The target was the protein component of ribonuclease P from a Hydrogenedentes bacterium: MPGPQAFPRHERLTRKRDFETAFKSGRRSVGSAFICYVARRESQGRKFGFAVSRKVGTAVIRNRVKRYLREFFRTHRAQIDDDTHIVVVARPAAANAGYDQCVREMRRLLGEVEVMHG

The starting binder was a nanobody: QVQLVESGGGLVQAGDSLTLSCAASGRTSNIIRMGWFRQHPGKEREFVASILWDPDFTYYADSVKGRFTISRDDVKNMVYLQMNSLKPEDTAVYYCAAEDPSVGPRRPGEFDYWGQGTQVTVSS

Predicted structure:
């Protein structure tokens, strides 16, 4: 339970409208396991959302993928620009990705759209 | 290459319903998202709806929420737009669009493939 970098509730992208904005107008970076849609949202804060549909796999698999993405953002959020909304779409190949693969790909994808630093 | 063909457009009365269909063919295995846009005379295309795979990941423009429903048949590579309670302001050319992540970087707001469009006209 003790985690000094818990994934804060205010950094969760929860509103369907904000997902819509990221999909509609966000910059896209594409990997084998994930796609990132990144939208600049002035004065809206840094927020992260996940789209892990049932095409990725069973509920167990989908929950594991979500857990990996939450852990990635929990531990790397300080390196991500403020006022940026990031939506991560999991591709079917995410079902077979381990955590280290998730981290490597996520760092590359966010670097490609120039929202991760440090 | 992917080809998108819309069908189901036409002339209807205000309050009517209409279903648009979009068939995707060609190299469709990498399509991850499909959607509908529309273009009113003299205006830029505007977003209507999009879908990843299932109802949990469907998204709508405010102007159509509650009236329009997007759905997808992954086996047939079909996307549908059920349009209920149509209004004269829904009159537009409707375009099917598909996102293929293998095509590379895209400009914000652009899908990678587009259909020719189908006219929907709603008379008062």
């Amino acid at each position: 339970m003790p985690g000094p970098q818990a994934f804060p509730r205010h950094e969760r992208l929860t509103r369907k409208r904000d997902f819509e904005t990221a999909f509609k107008s966000g910059r896209r970076s594409v990997g084998s396991a994930f796609i990132c849609y990144v939208a600049r949202r002035e004065s809206q804060g840094r927020k992260f959302g996940f789209a892990v549909s049932r095409k990725v796999g069973t509920a167990v698999i989908r929950n594991r993928v979500k857990r990996y993405l939450r852990e990635f953002f929990r531990t790397h959020r300080a390196q991500i620009d403020d006022d940026t909304h990031i939506v991560v779409v999991a591709r079917p190949a995410a079902a077979n990705a381990g955590y280290d693969q998730c981290v490597r790909e996520m760092r590359r994808l966010l670097g490609e759209v120039e929202v991760m630093h440090g | 290459q992917v080809q998108l063909v819309e069908s189901g457009g036409g002339l209807v009365q205000a309050g009517d319903s209409l279903t648009l269909s979009c068939a995707a063919s060609g190299r469709t295995s990498n399509i991850i998202r499909m959607g509908w846009f529309r273009q009113h005379p003299g205006k830029e295309r505007e977003f209507v709806a999009s879908i990843l795979w299932d109802p949990d990941f469907t998204y709508y423009a405010d102007s159509v929420k509650g009236r329009f429903t997007i759905s997808r048949d992954d086996v047939k590579n079909m996307v549908y737009l059920q349009m209920n309670s149509l209004k004269p302001e829904d009159t537009a050319v409707y375009y099917c669009a598909a996102e293929d992540p293998s095509v590379g970087p895209r400009r914000p707001g652009e899908f990678d493939y587009w259909g020719q469009g189908t006219q929907v006209t709603v008379s008062s």

The site combined a target helix carrying K16, F19, E20, F23 and K24 with neighbouring strands bearing R28, V30, A51 and V89. Basic side chains lay beside exposed hydrophobic ones. The binder's CDR2 reached the helix and target residues 51 to 55, while CDR3 lay near target R28. Numbering is sequential along each chain and follows no antibody scheme.

All structures and changes in binding described here were predicted, and none was measured. Each trial was compared with the baseline, the best design up to that point.

## Trial 1: Positions 52 and 108

Swapping L52→I in CDR2 and P108→A in CDR3 gave a predicted loss. The binder shifted, with residue 52 moving from target V89 to F23 and residue 108 from target S25 to G26. Binder Y59 left target K16 and F19, and binder G109 lost its backbone hydrogen bond to target K24. The new packing apparently did not compensate.

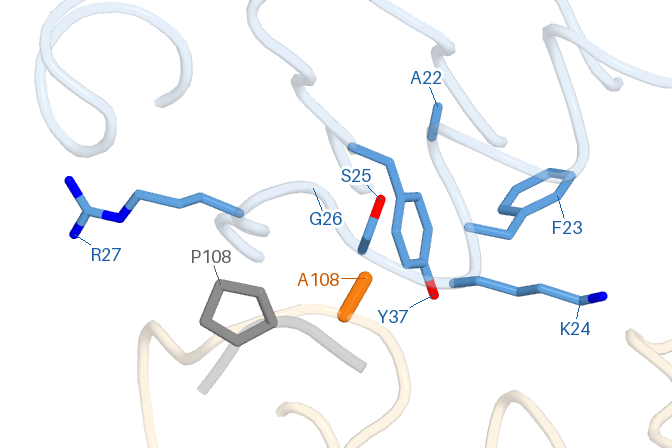
P108→A near target S25 and G26, with the old side chain in gray, the new in orange and target residues in blue. In every panel, a dashed line is a polar contact in that particular model; only those that persist from model to model count as bonds in the text.

## Trial 2: Positions 33, 52 and 58

Together, R33→H, L52→F and T58→Q were expected to hurt badly. The original residues had packed on target F23, packed on V89 and made a backbone hydrogen bond to K16, respectively. The variant could not be placed reliably, so crowding by the larger phenylalanine was only a possibility.

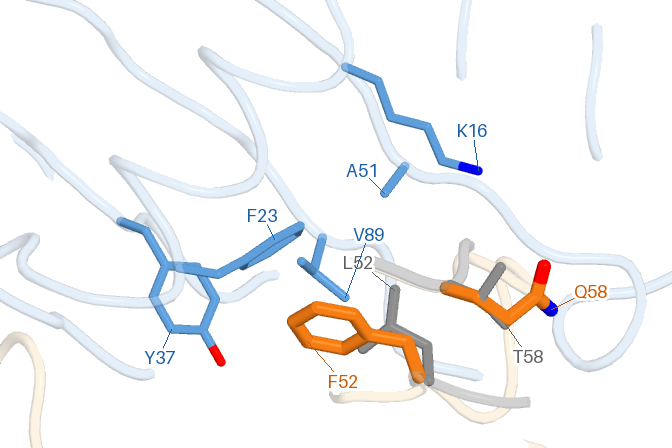
L52→F and T58→Q, laid onto the earlier pose, near target K16, F23 and V89.

## Trial 3: Positions 57 and 59

The CDR2 swaps F57→D and Y59→D brought a large predicted loss. Binder F57 had rested on target A51, V52 and S53, and Y59 on the helix from K16 to F23. No trustworthy pose emerged. Short, charged aspartates were probably poor substitutes for rings covering nonpolar surface, even on a basic target.

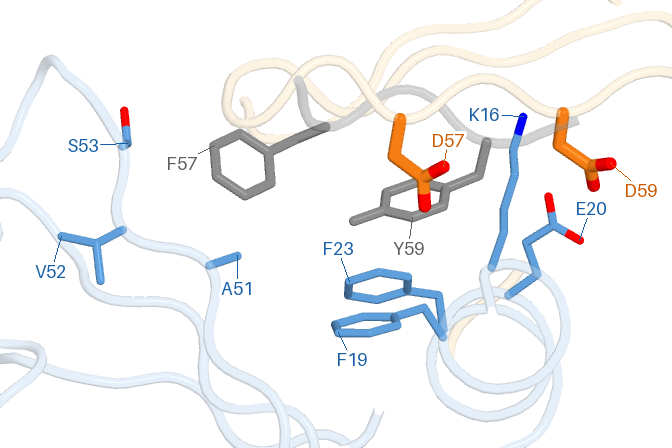
F57→D and Y59→D with target F19, F23 and A51.

## Trial 4: Positions 53 and 104

A predicted loss followed W53→T and G104→P. The tryptophan had packed against target S53 and K55, and the glycine had made a backbone hydrogen bond to target R28. Neither replacement kept a steady contact. Proline lacks an amide hydrogen and restricts the backbone, which may have suited this loop poorly.

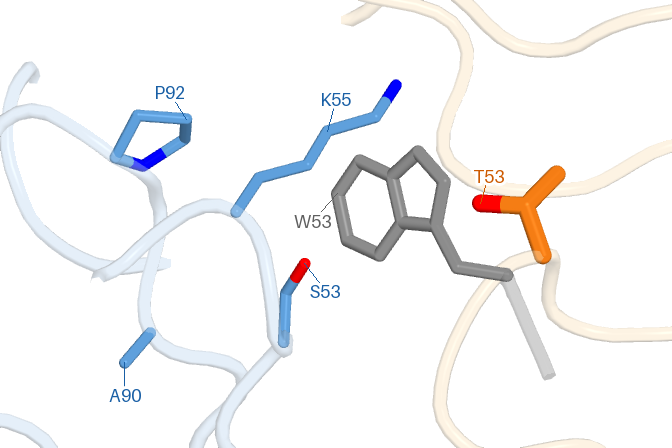
W53→T beside target S53 and K55.

## Trial 5: Positions 53, 58 and 106

The combination of W53→Y, T58→E and R106→Q was expected to hurt severely. It altered residues touching target S53, K55 and K16, plus one that only grazed R28. With the variant's placement uncertain, the contacts offered no explanation.

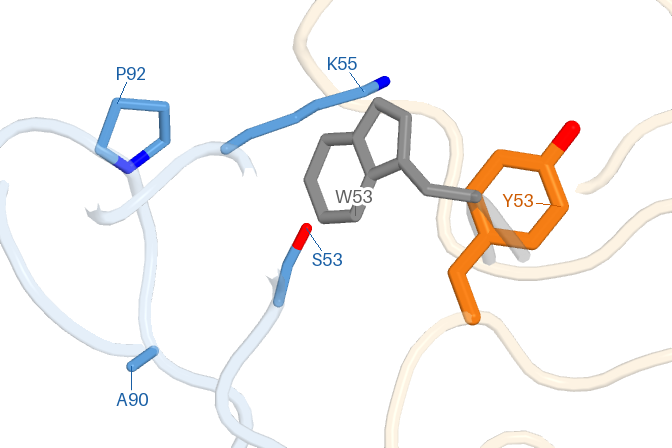
W53→Y beside target S53 and K55.

## Trial 6: Positions 55, 105 and 108

Three proline swaps, P55→A, P105→V and P108→A, produced a predicted gain and became the baseline. Residue 55 stayed at the fringe, but residue 105, previously without a steady partner, packed on target E112. Residue 108 traded target S25 for F23, G26 and Y37, and formed a backbone hydrogen bond with G26. As the pose shifted, binder F57 moved onto the target helix.

Removing prolines frees backbone amides and may have let the loops settle. P108→A had also appeared in trial 1, so it did not guarantee a gain.

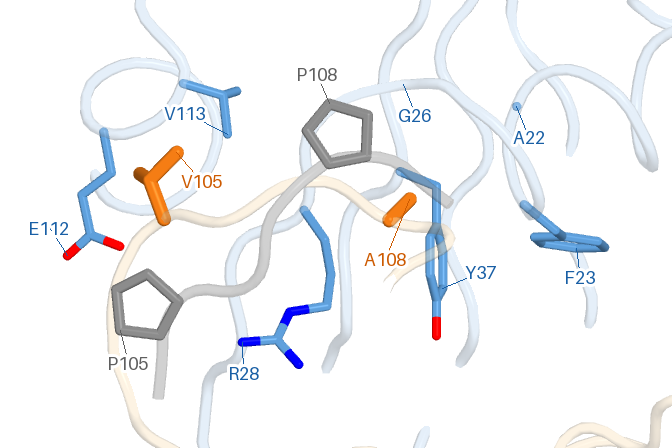
P108→A and P105→V with target F23, G26, Y37 and E112.

## Trial 7: Positions 53 and 106

W53→D with R106→K was expected to hurt. The aspartate hydrogen-bonded to target S53 and packed on K55, which the tryptophan now only brushed. However, binder R106 had packed on target R28 and bonded to it backbone to backbone, and lysine kept neither contact. Binder F57 also left target K16 and F19. These losses plausibly outweighed the new bond.

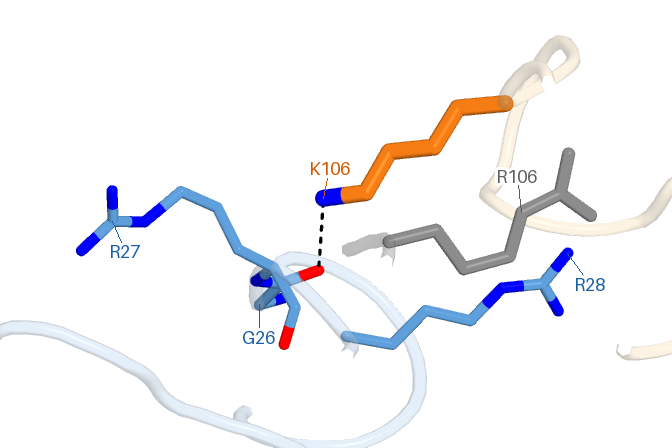
R106→K near target G26, R27 and R28, with the old binder laid onto the new pose.

## Trial 8: Positions 57 and 104

The pair F57→M and G104→N led to a predicted loss. Phenylalanine had spanned target K16, F19, E20 and F23, whereas methionine reached only F23. Residue 104 gained a backbone hydrogen bond to target R28, but binder V105 left target E112. A flexible chain seemed to cover the helix less well than a ring.

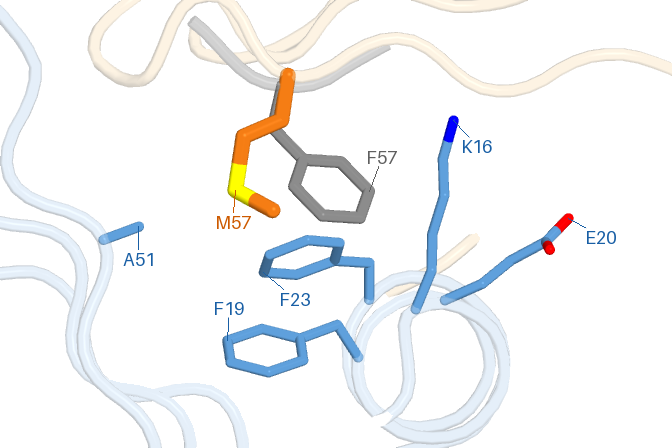
F57→M with target K16, F19, E20 and F23.

## Trial 9: Positions 52 and 107

L52→I and R107→Y were expected to help, and both were carried forward. Isoleucine packed on target F23 as leucine had. The clearer change was at 107, where an arginine that skimmed target G26 and R27 gave way to a tyrosine packed on R27. An aromatic ring can lie against arginine without charge repulsion, a plausible but unisolated reason for the gain.

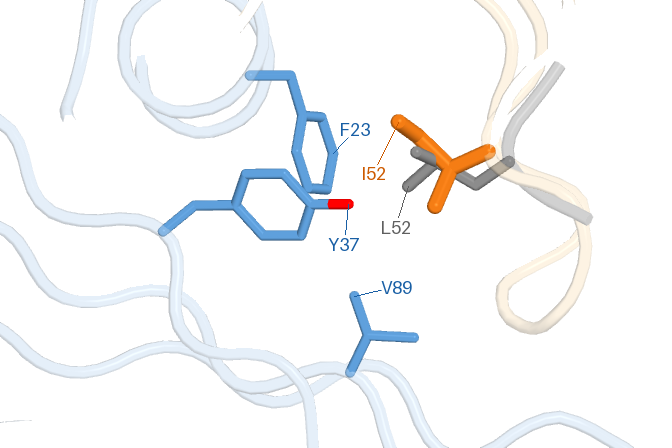
L52→I with target F23, Y37 and V89.

## Trial 10: Positions 54 and 100

Removing two negative charges through D54→N and D100→S gave a predicted loss. Binder D54 had packed on target R91 and formed a salt bridge with it. Asparagine kept backbone bonding to target S53 but lost R91, suggesting that the charge mattered. Residue 100 stayed marginal, while binder V103 and G104 lost backbone hydrogen bonds to target R28.

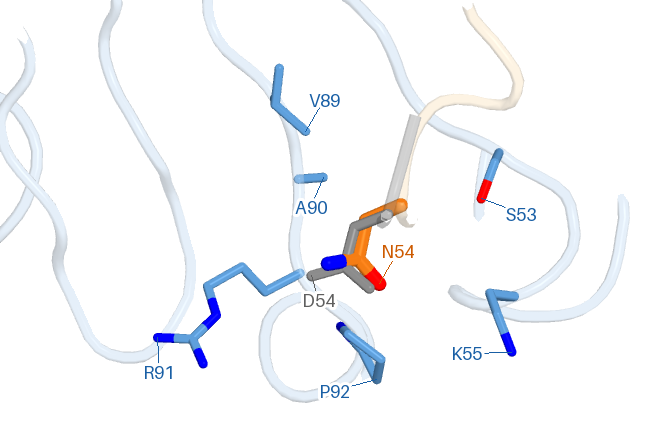
D54→N near target S53 and R91.

## Trial 11: Positions 57 and 106

F57→W and R106→S were expected to hurt. The larger ring kept target K16, F19 and F23 but lost E20. Serine gave up the arginine's packing and backbone bond with target R28, and the bonds from binder V103 and G104 went too. As in trial 7, R106 appeared useful despite facing a like charge.

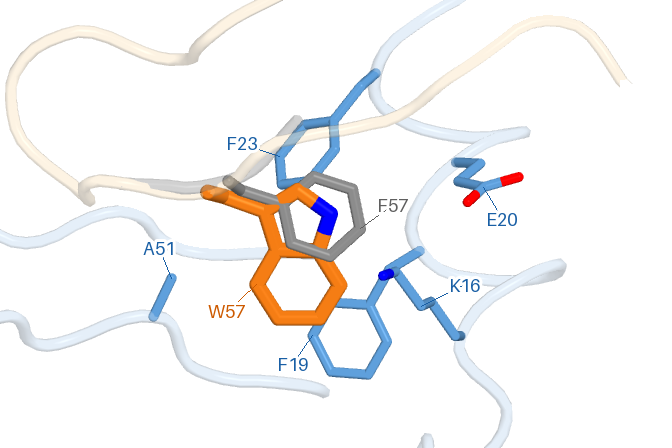
F57→W with target K16, F19, E20 and F23.

## Trial 12: Positions 52 and 55

The reversal I52→L, paired with A55→V, yielded a predicted loss. Residue 52 still met target F23, and valine added target A51 and S53 to alanine's contact with V89. Yet binder E99 lost its packing on target R28, and V103 its backbone bond there. The extra bulk may have displaced CDR3.

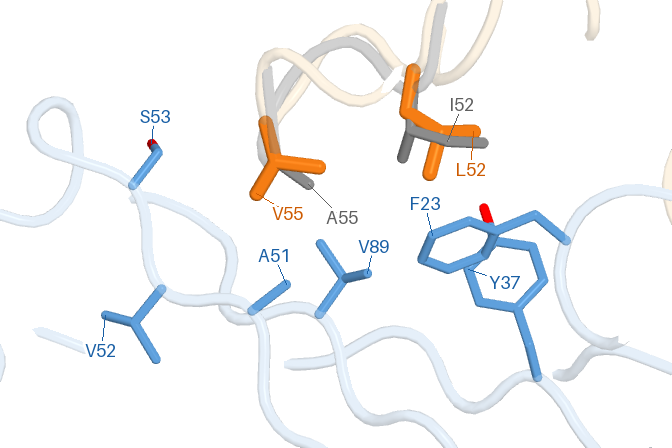
A55→V and I52→L with target F23, A51, S53 and V89.

## Trial 13: Positions 55 and 105

A large predicted loss came with A55→N and V105→W. Asparagine still touched target V89, placing a polar amide against a hydrophobic side chain. Tryptophan exchanged valine's packing on target E112 for a backbone hydrogen bond to R28, while binder V103 and G104 lost theirs. Either larger residue could have disturbed the fit.

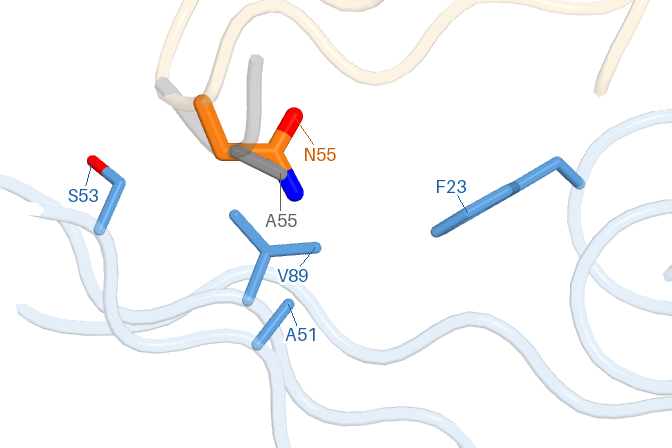
A55→N near target A51, S53 and V89.

## Trial 14: Positions 101 and 104

The CDR3 swaps P101→S and G104→R gave a predicted gain and entered the baseline. Serine, like proline, made only light contact. Arginine retained the backbone hydrogen bond to target R28, added one with the V30 backbone and formed a salt bridge with target E112. Binder D100 also gained a backbone bond to R28. These links probably offset the arginine's proximity to the positively charged target R108.

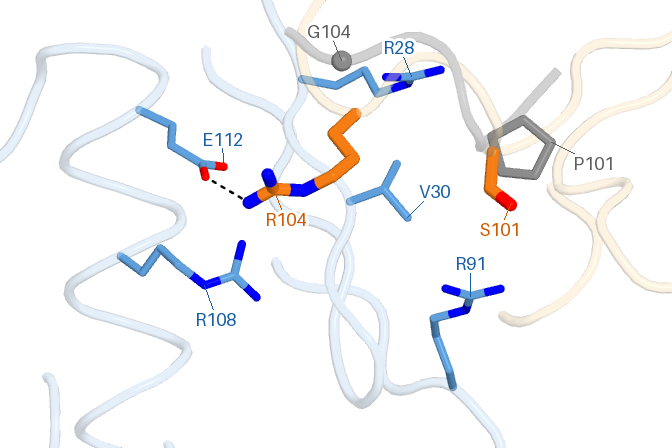
G104→R and P101→S with target R28, V30, R108 and E112.

## Trial 15: Positions 101 and 109

S101→R with G109→N was expected to hurt. Arginine packed on target V30 and R91, which serine had scarcely reached, but it put a positive charge beside R91 with no salt bridge in return. Residue 109 remained peripheral near target K24. Repulsion was a plausible cause, though losing glycine's flexibility could also have contributed.

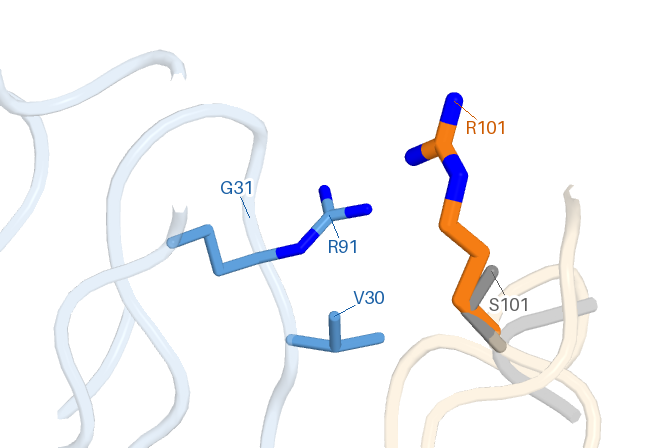
S101→R near target V30 and R91.

## Trial 16: Positions 34 and 53

M34→N in CDR1 and W53→V in CDR2 delivered a predicted gain, and both were kept. Residue 34 had no steady target contact before or after. Residue 53 went from grazing target K55 to making a backbone hydrogen bond with it, while binder Y59 left target F23. Valine may have let the backbone approach more closely, but an indirect effect of residue 34 could not be excluded.

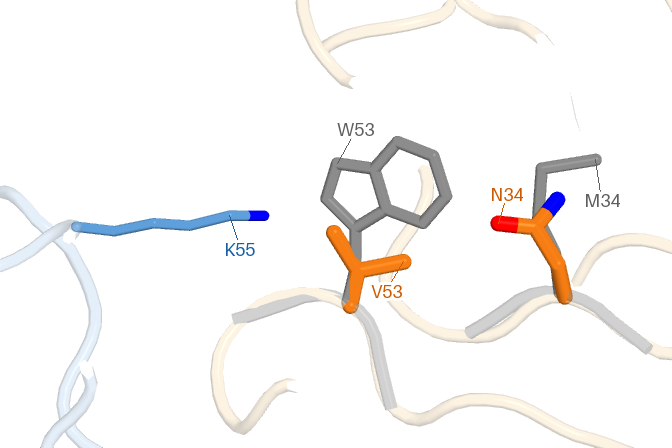
W53→V and M34→N, shown with target K55.

## The resulting design

The best design came from trial 16, with a confidently modelled interface and a large predicted gain over the start: QVQLVESGGGLVQAGDSLTLSCAASGRTSNIIRNGWFRQHPGKEREFVASIIVDADFTYYADSVKGRFTISRDDVKNMVYLQMNSLKPEDTAVYYCAAEDSSVRVRYAGEFDYWGQGTQVTVSS

It carried M34→N, L52→I, W53→V, P55→A, P101→S, G104→R, P105→V, R107→Y and P108→A.

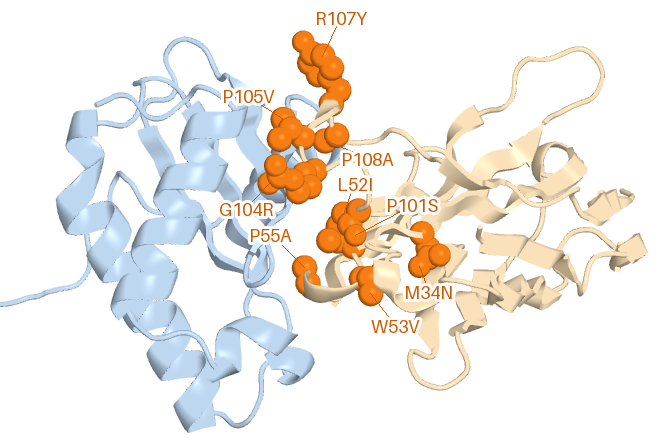
The final complex, with the target in pale blue, the binder in pale orange and changed side chains as orange spheres.

## What the predictions favored

Because swaps came in groups, individual preferences remained inferences. Around the target helix, the predictions favored hydrophobic cover: binder F57 across K16, F19, E20 and F23, Y59 on E20 and K24, and I52 on F23. Nearby, they favored a small residue at binder 55 against target V89, valine at 53, and an aspartate at 54 paired with target R91. Binder D74 and E99 supplied further salt bridges to target K55 and R28.

In CDR3, they favored backbone hydrogen bonds along target G26, R28 and V30, with alanine at binder 108, arginine at 106 and tyrosine at 107 against target R27. Binder R104 and V105 engaged target E112 through charge and packing, respectively.

The changes to avoid were those that accompanied predicted losses: aspartates replacing the CDR2 aromatics, substitutes for F57 or R106, extra bulk at 55 or 105, proline at 104, and a neutral residue at 54 or a positive one at 101, both facing target R91.